Side-chain swaps in a minibinder for a cupin protein

The target is a cupin domain-containing protein from Chromatiaceae.

Target sequence: MRIERITSSGEPEPVLYDQAHDEWVLLLSGEARLEIAGETIALSRGDYLFIPAHTPHRVLQTSAEPTSAEPGCTCTWLAIHLEA

Starting binder sequence: QIRETIDPDDVRPLKEVDSSELVRHIRSLIDDRVEKGGKYKKINLDSSDDFARLYRRPPFRVLFRLIESIAKESGLSPLIFELPENQ

Every structure here, and every verdict on binding, comes from computation rather than experiment.

What does I26T+Y40F+L76R do to the starting binder?

Result: This mutant is expected to be a much weaker binder. In the starting design, I26 lies against target W24 and L82, Y40 against a patch including target I36, I41 and P52, and L76 against target L28, S29 and T76. The mutant cannot be placed reliably, so its new contacts are unknown. Putting polar side chains at two greasy contacts may be the cost. The starting design remains the current lead.

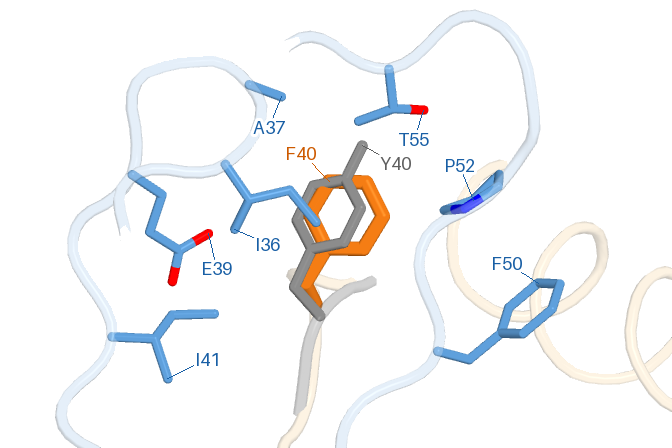
Y40F near target I36, I41 and P52, with the old side chain gray, the new one orange and target residues blue. Here and below, any dashes link polar atoms that lie close in one sampled model; the description keeps to bonds found in a majority of the models.

How does R3F+V23I, in the binder's first strand and second helix, compare?

Result: A much weaker binder is expected, with no dependable bound structure. Binder R3 forms a salt bridge with target E4 and a hydrogen bond with target Y17, and phenylalanine's side chain can supply neither. Isoleucine also adds bulk where binder V23 meets target M1 and L82.

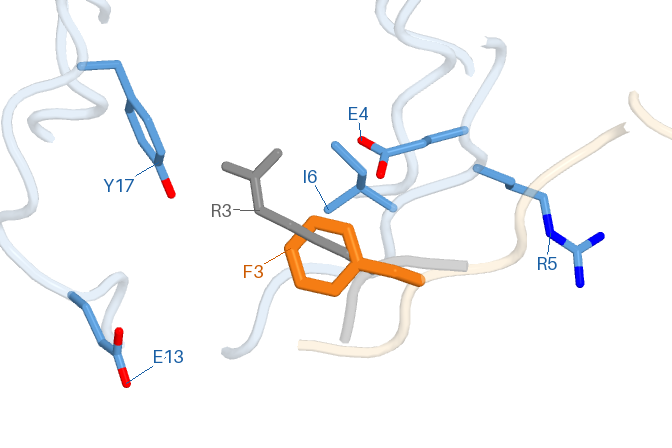
R3F beside target E4, I6 and Y17.

What happens with R3L+I67L+G75K?

Result: The prediction is for far weaker binding, and the mutant's position is uncertain. Leucine removes the charge that pairs binder R3 with target E4. I67L reshapes a helix side chain resting on target L26, while G75K replaces a flexible loop glycine that has no lasting contact.

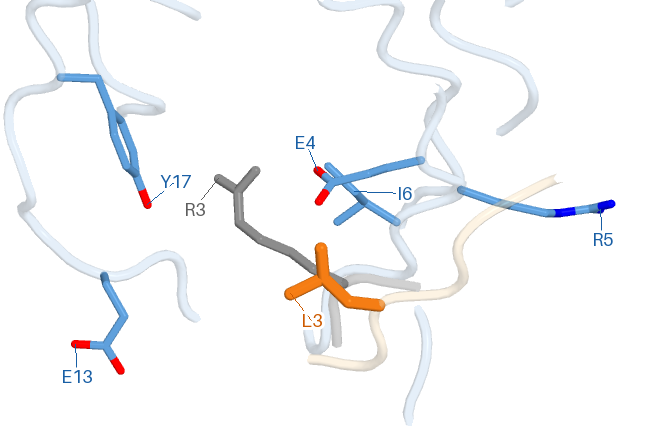
R3L with target E4, I6 and Y17.

How does V23L+Y40F+S74K fare?

Result: It is expected to bind much more weakly, and no clear binding arrangement emerges. Binder S74 hydrogen-bonds to target R5, so lysine could bring two positive charges together. The other swaps reshape the contact with target M1 and L82 and remove the hydroxyl from the binder ring beside target I36 and I41.

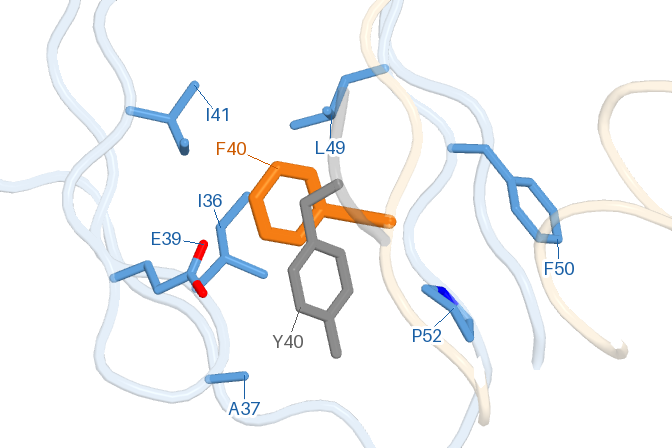
Y40F among target I36, I41 and P52.

What is the effect of T5E+Y40M+I67F?

Result: Expect a far weaker binder, whose placement is unresolved. Binder T5 only grazes target I3 and E4, but glutamate could put like charges close together. Methionine gives up the flat ring of binder Y40, and phenylalanine may crowd target L26.

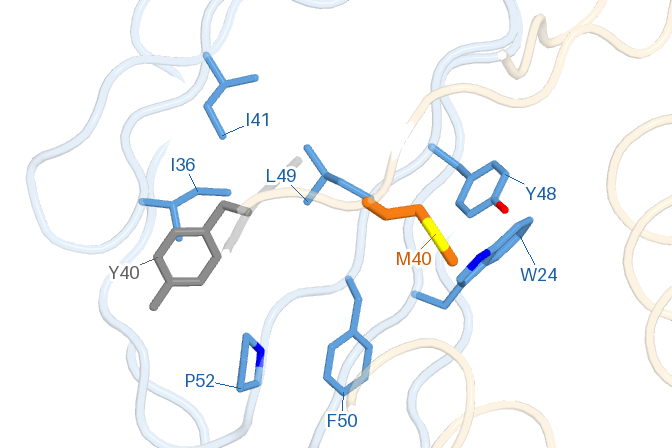
Y40M overlaid on the current lead's pose, near target I36, I41 and P52.

What follows from I2T+L22K?

Result: This pair is expected to make a weaker binder, without a trustworthy model of the complex. Binder I2 bonds to target T7 through its backbone, which threonine could in principle still do. Binder L22 rests on target M1, a nonpolar contact that lysine probably suits less well.

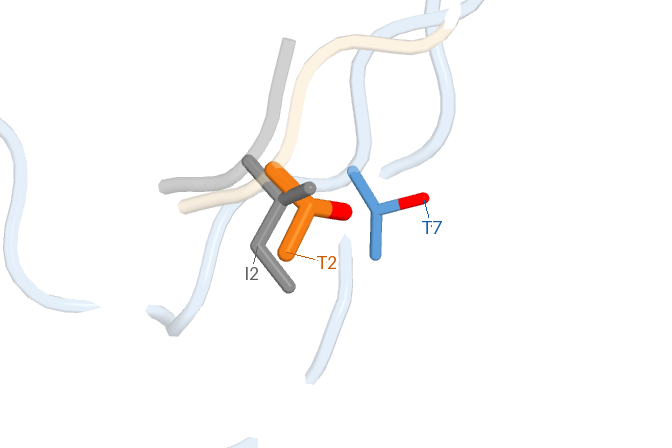
I2T next to target T7.

Where does N44T+L66G leave the binder?

Result: Weaker binding is predicted, and the docking is uncertain. In its loop, binder N44 hydrogen-bonds to target D47 and the backbone of target R45, and the shorter threonine may not reach both. Binder L66 only brushes target I3, but glycine could loosen the fourth helix.

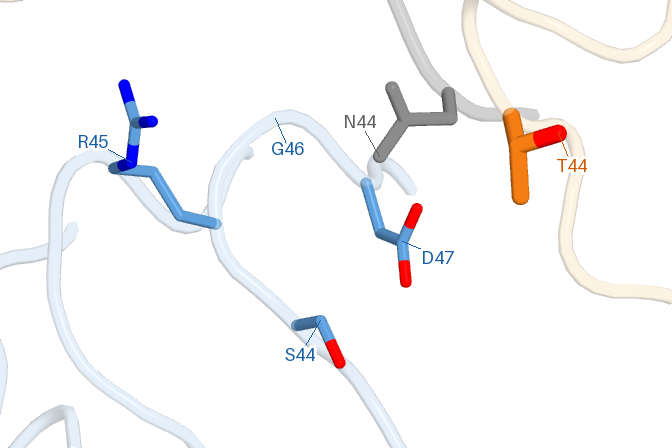
N44T alongside target R45, G46 and D47.

What about I26Y+I30E, both in the second helix?

Result: The mutant is expected to be a weaker binder and cannot be positioned with confidence. Binder I26 fits against target W24 and L82, and binder I30 against target F50. A bulky tyrosine and a charged glutamate plausibly match this nonpolar surface poorly.

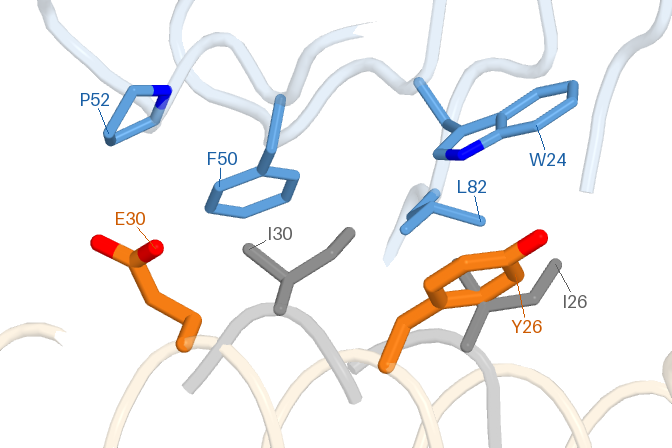
I26Y+I30E overlaid on the current lead's pose, with target W24, F50, P52 and L82.

How does L54S+P78K turn out?

Result: It comes out as a weaker binder in the prediction, with no settled orientation. Serine removes most of the side chain that binder L54 lays against target Y48. Binder P78 hydrogen-bonds through its backbone to target R45, and lysine could both slacken that loop and repel the arginine.

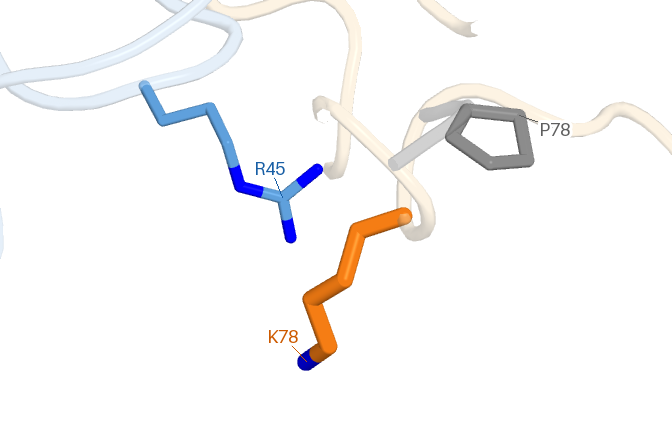
P78K overlaid on the current lead's pose, beside target R45.

What does N44S+S74N change?

Result: A far weaker binder is expected, and its contacts cannot be read reliably. Both swaps stay polar but alter reach. Serine may be too short for the bonds from binder N44 to target R45 and D47, while asparagine changes the group that binder position 74 offers target R5.

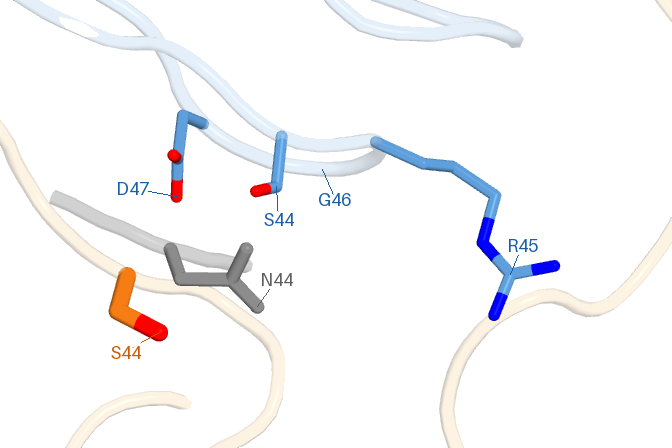
N44S near target R45, G46 and D47.

How does V11R+S74D compare?

Result: This mutant is expected to be a much stronger binder. Where binder S74 made a hydrogen bond, D74 lies against target R5 and forms a salt bridge with it. Binder position 11 has no lasting contact before or after. Elsewhere, binder K39 gains contact with target E39, and binder L76 loses target T76. The new charge pair is the likeliest explanation, though neither swap is tested alone. Both carry forward in what is now the current lead.

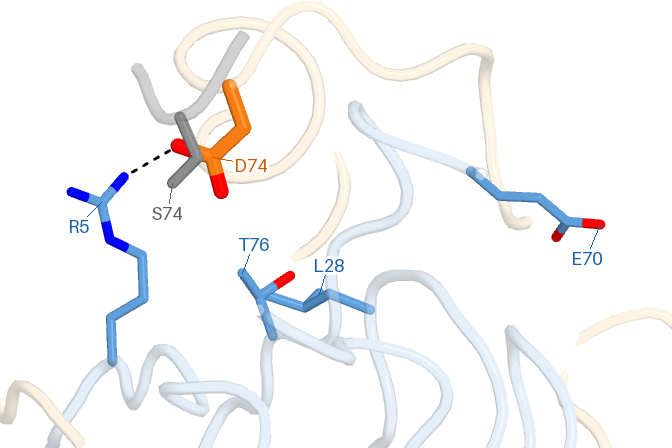
S74D with target R5, L28 and T76.

What does S19D+D50E do to this lead?

Result: Binding is expected to be weaker. Neither binder position had a steady contact, and now D19 touches target M1 while E50 hydrogen-bonds to target Y48. Binder R3 also settles against target Y17, but binder K39 and L79 lose target E39 and L28. These shifts do not clearly explain the decline, and they show that a new hydrogen bond is no guarantee of improvement.

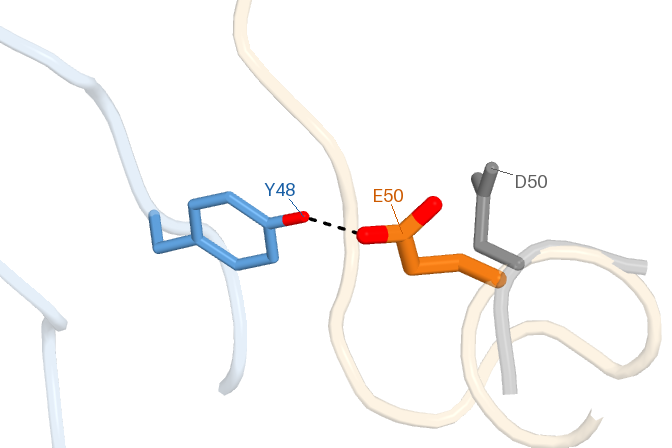
D50E beside target Y48.

What comes of R3K+I26A?

Result: The expectation is a much weaker binder, with no reliable fit to the target. Lysine keeps the charge that binder R3 presents to target E4, but lacks arginine's broad hydrogen-bonding tip. Alanine would likely leave a gap where binder I26 meets target W24, I80 and L82.

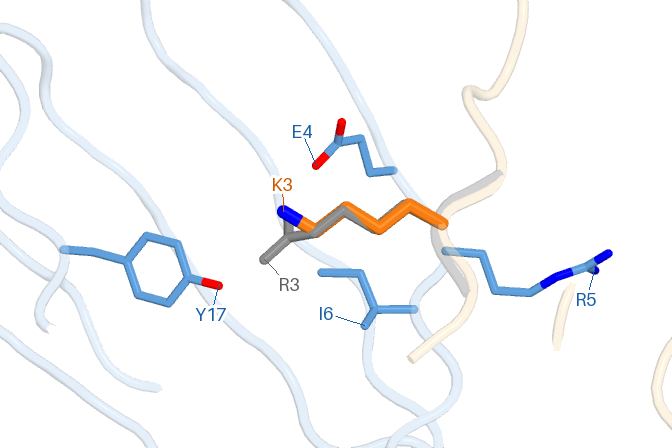
R3K near target E4, I6 and Y17.

How does E4Q+I43H+L63W perform?

Result: It is expected to be a far weaker binder, and the complex is poorly defined. Glutamine cancels the charge behind the salt bridge from binder E4 to target R5. Tryptophan may be too large where binder L63 meets target W24. Histidine replaces a side chain lying on target Y48, although the backbone bond there does not require isoleucine.

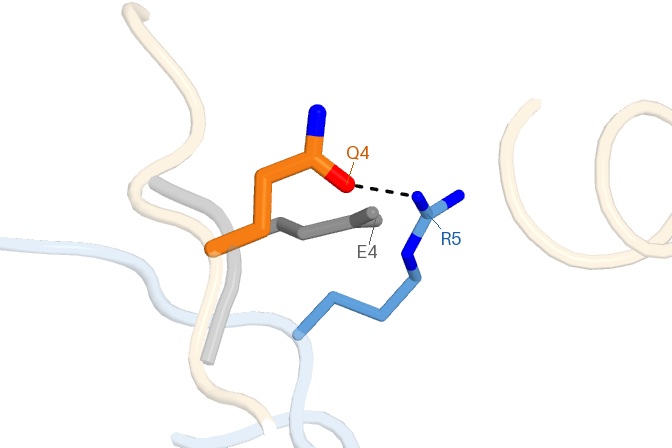
E4Q next to target R5.

What is the outcome of L66S+I70N+L76I?

Result: Much weaker binding is predicted, with the mutant's location left in doubt. Two nonpolar residues of the binder's fourth helix turn polar: L66, at the fringe of target I3, and I70, against target L78. This could weaken both the helix and its contact. L76I also shifts a branch point beside target L28 and S29.

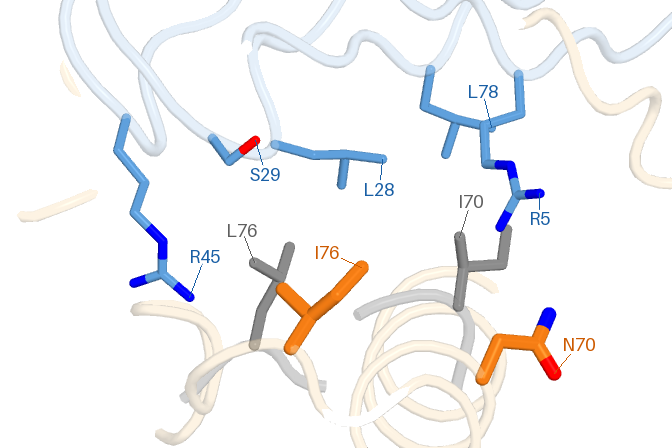
L76I+I70N overlaid on the current lead's pose, with target L28, S29 and L78.

And Q1Y+K41L+I43L?

Result: This one is expected to be a much weaker binder and has no convincing docked structure. Binder Q1 rests on target I6, K41 skims target Y48 and L49, and I43 lies along target Y48. The swaps add a ring, remove a charge and move a branch, but the old contacts point to no clear cause.

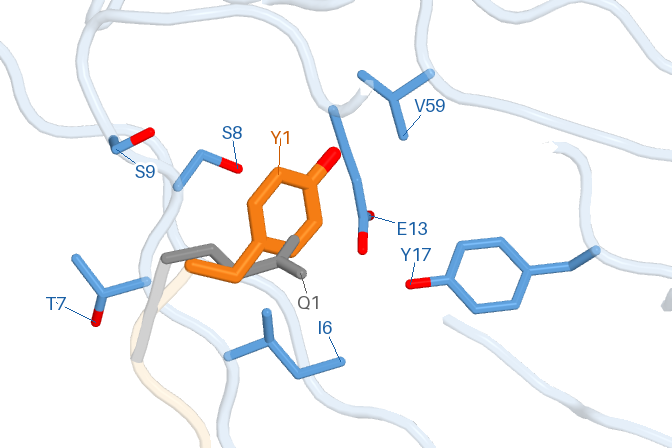
Q1Y near target I6, T7 and Y17.

What happens with I30Q+V34L+I43H?

Result: A stronger binder is expected. Binder Q30 keeps the contact with target F50 but drops target P52, and position 34 still has no steady partner. Binder H43 preserves both the backbone bond and the contact with target Y48. Binder L29 moves from target Y48 to W24, while binder K42 loses target L43 and its salt bridge to target D47. The contacts do not explain the gain, but the tolerance of H43 here suggests that E4Q or L63W drove the earlier loss. All three swaps join the current lead.

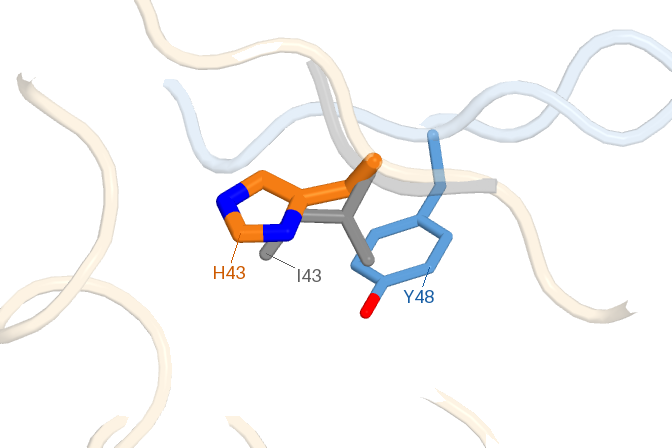
I43H against target Y48.

How does Q1E+V23I+L76F fare?

Result: The mutant is expected to be a far weaker binder. Binder E1 and I23 keep their predecessors' partners, but F76 trades target L28 for T76 while retaining target S29. Nearby, binder L79 also loses target L28, and binder P78 loses its bond to target R45, which suggests that the ring displaces this loop. Binder L14 gains target I3, but binder R27 loses a bond to the backbone of target E83, and binder R11 approaches the like-charged target R5.

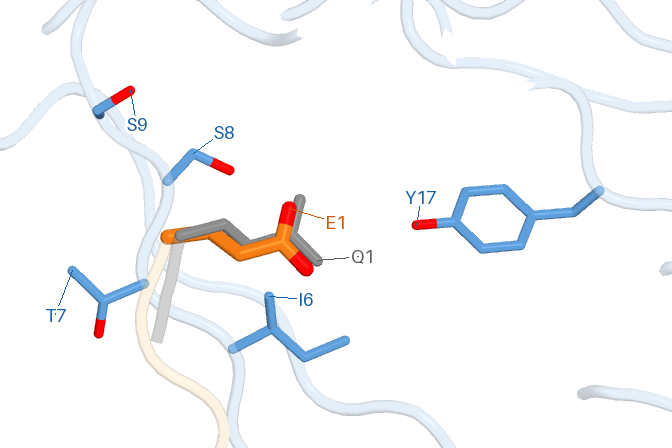
Q1E with target I6, T7 and Y17.

The best design overall is the starting binder with V11R+I30Q+V34L+I43H+S74D. It is expected to be a much stronger binder than the start, and its interface is modelled with confidence.

Final binder sequence: QIRETIDPDDRRPLKEVDSSELVRHIRSLQDDRLEKGGKYKKHNLDSSDDFARLYRRPPFRVLFRLIESIAKEDGLSPLIFELPENQ

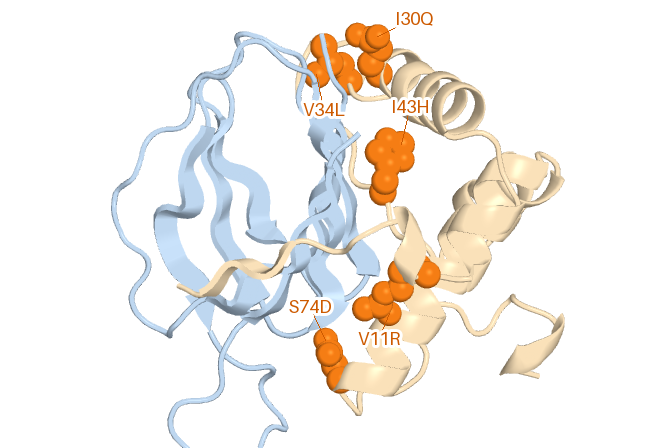
The final complex, with the target pale blue, the binder pale orange and the changed side chains as orange spheres.

The predictions favor a binder whose I2, E4 and I6 pair through the backbone with the target's first strand, with matching charges alongside: binder R3 for target E4, and binder E4 and D74 for target R5. They favor medium-sized nonpolar side chains at binder positions 22, 23, 26, 63, 67 and 70, covering target M1, W24, L26, L78, I80 and L82. Around that patch, they favor keeping binder R27 for target D22, Y40 for target I36 and I41, N44 and L45 along target R45 to Y48, and leucines at 76 and 79 for target L28. Binder positions 30 and 43 can accept glutamine and histidine.

Every mutant that replaces binder R3, V23, I26, Y40, N44 or L76 is predicted to be weaker, though always with other swaps present, so no single swap is proven responsible. On that evidence, the predictions argue against breaking the strand's charge pairs, placing positive charge near target R5, and shrinking, enlarging or adding polarity to the side chains at the center of the nonpolar patch.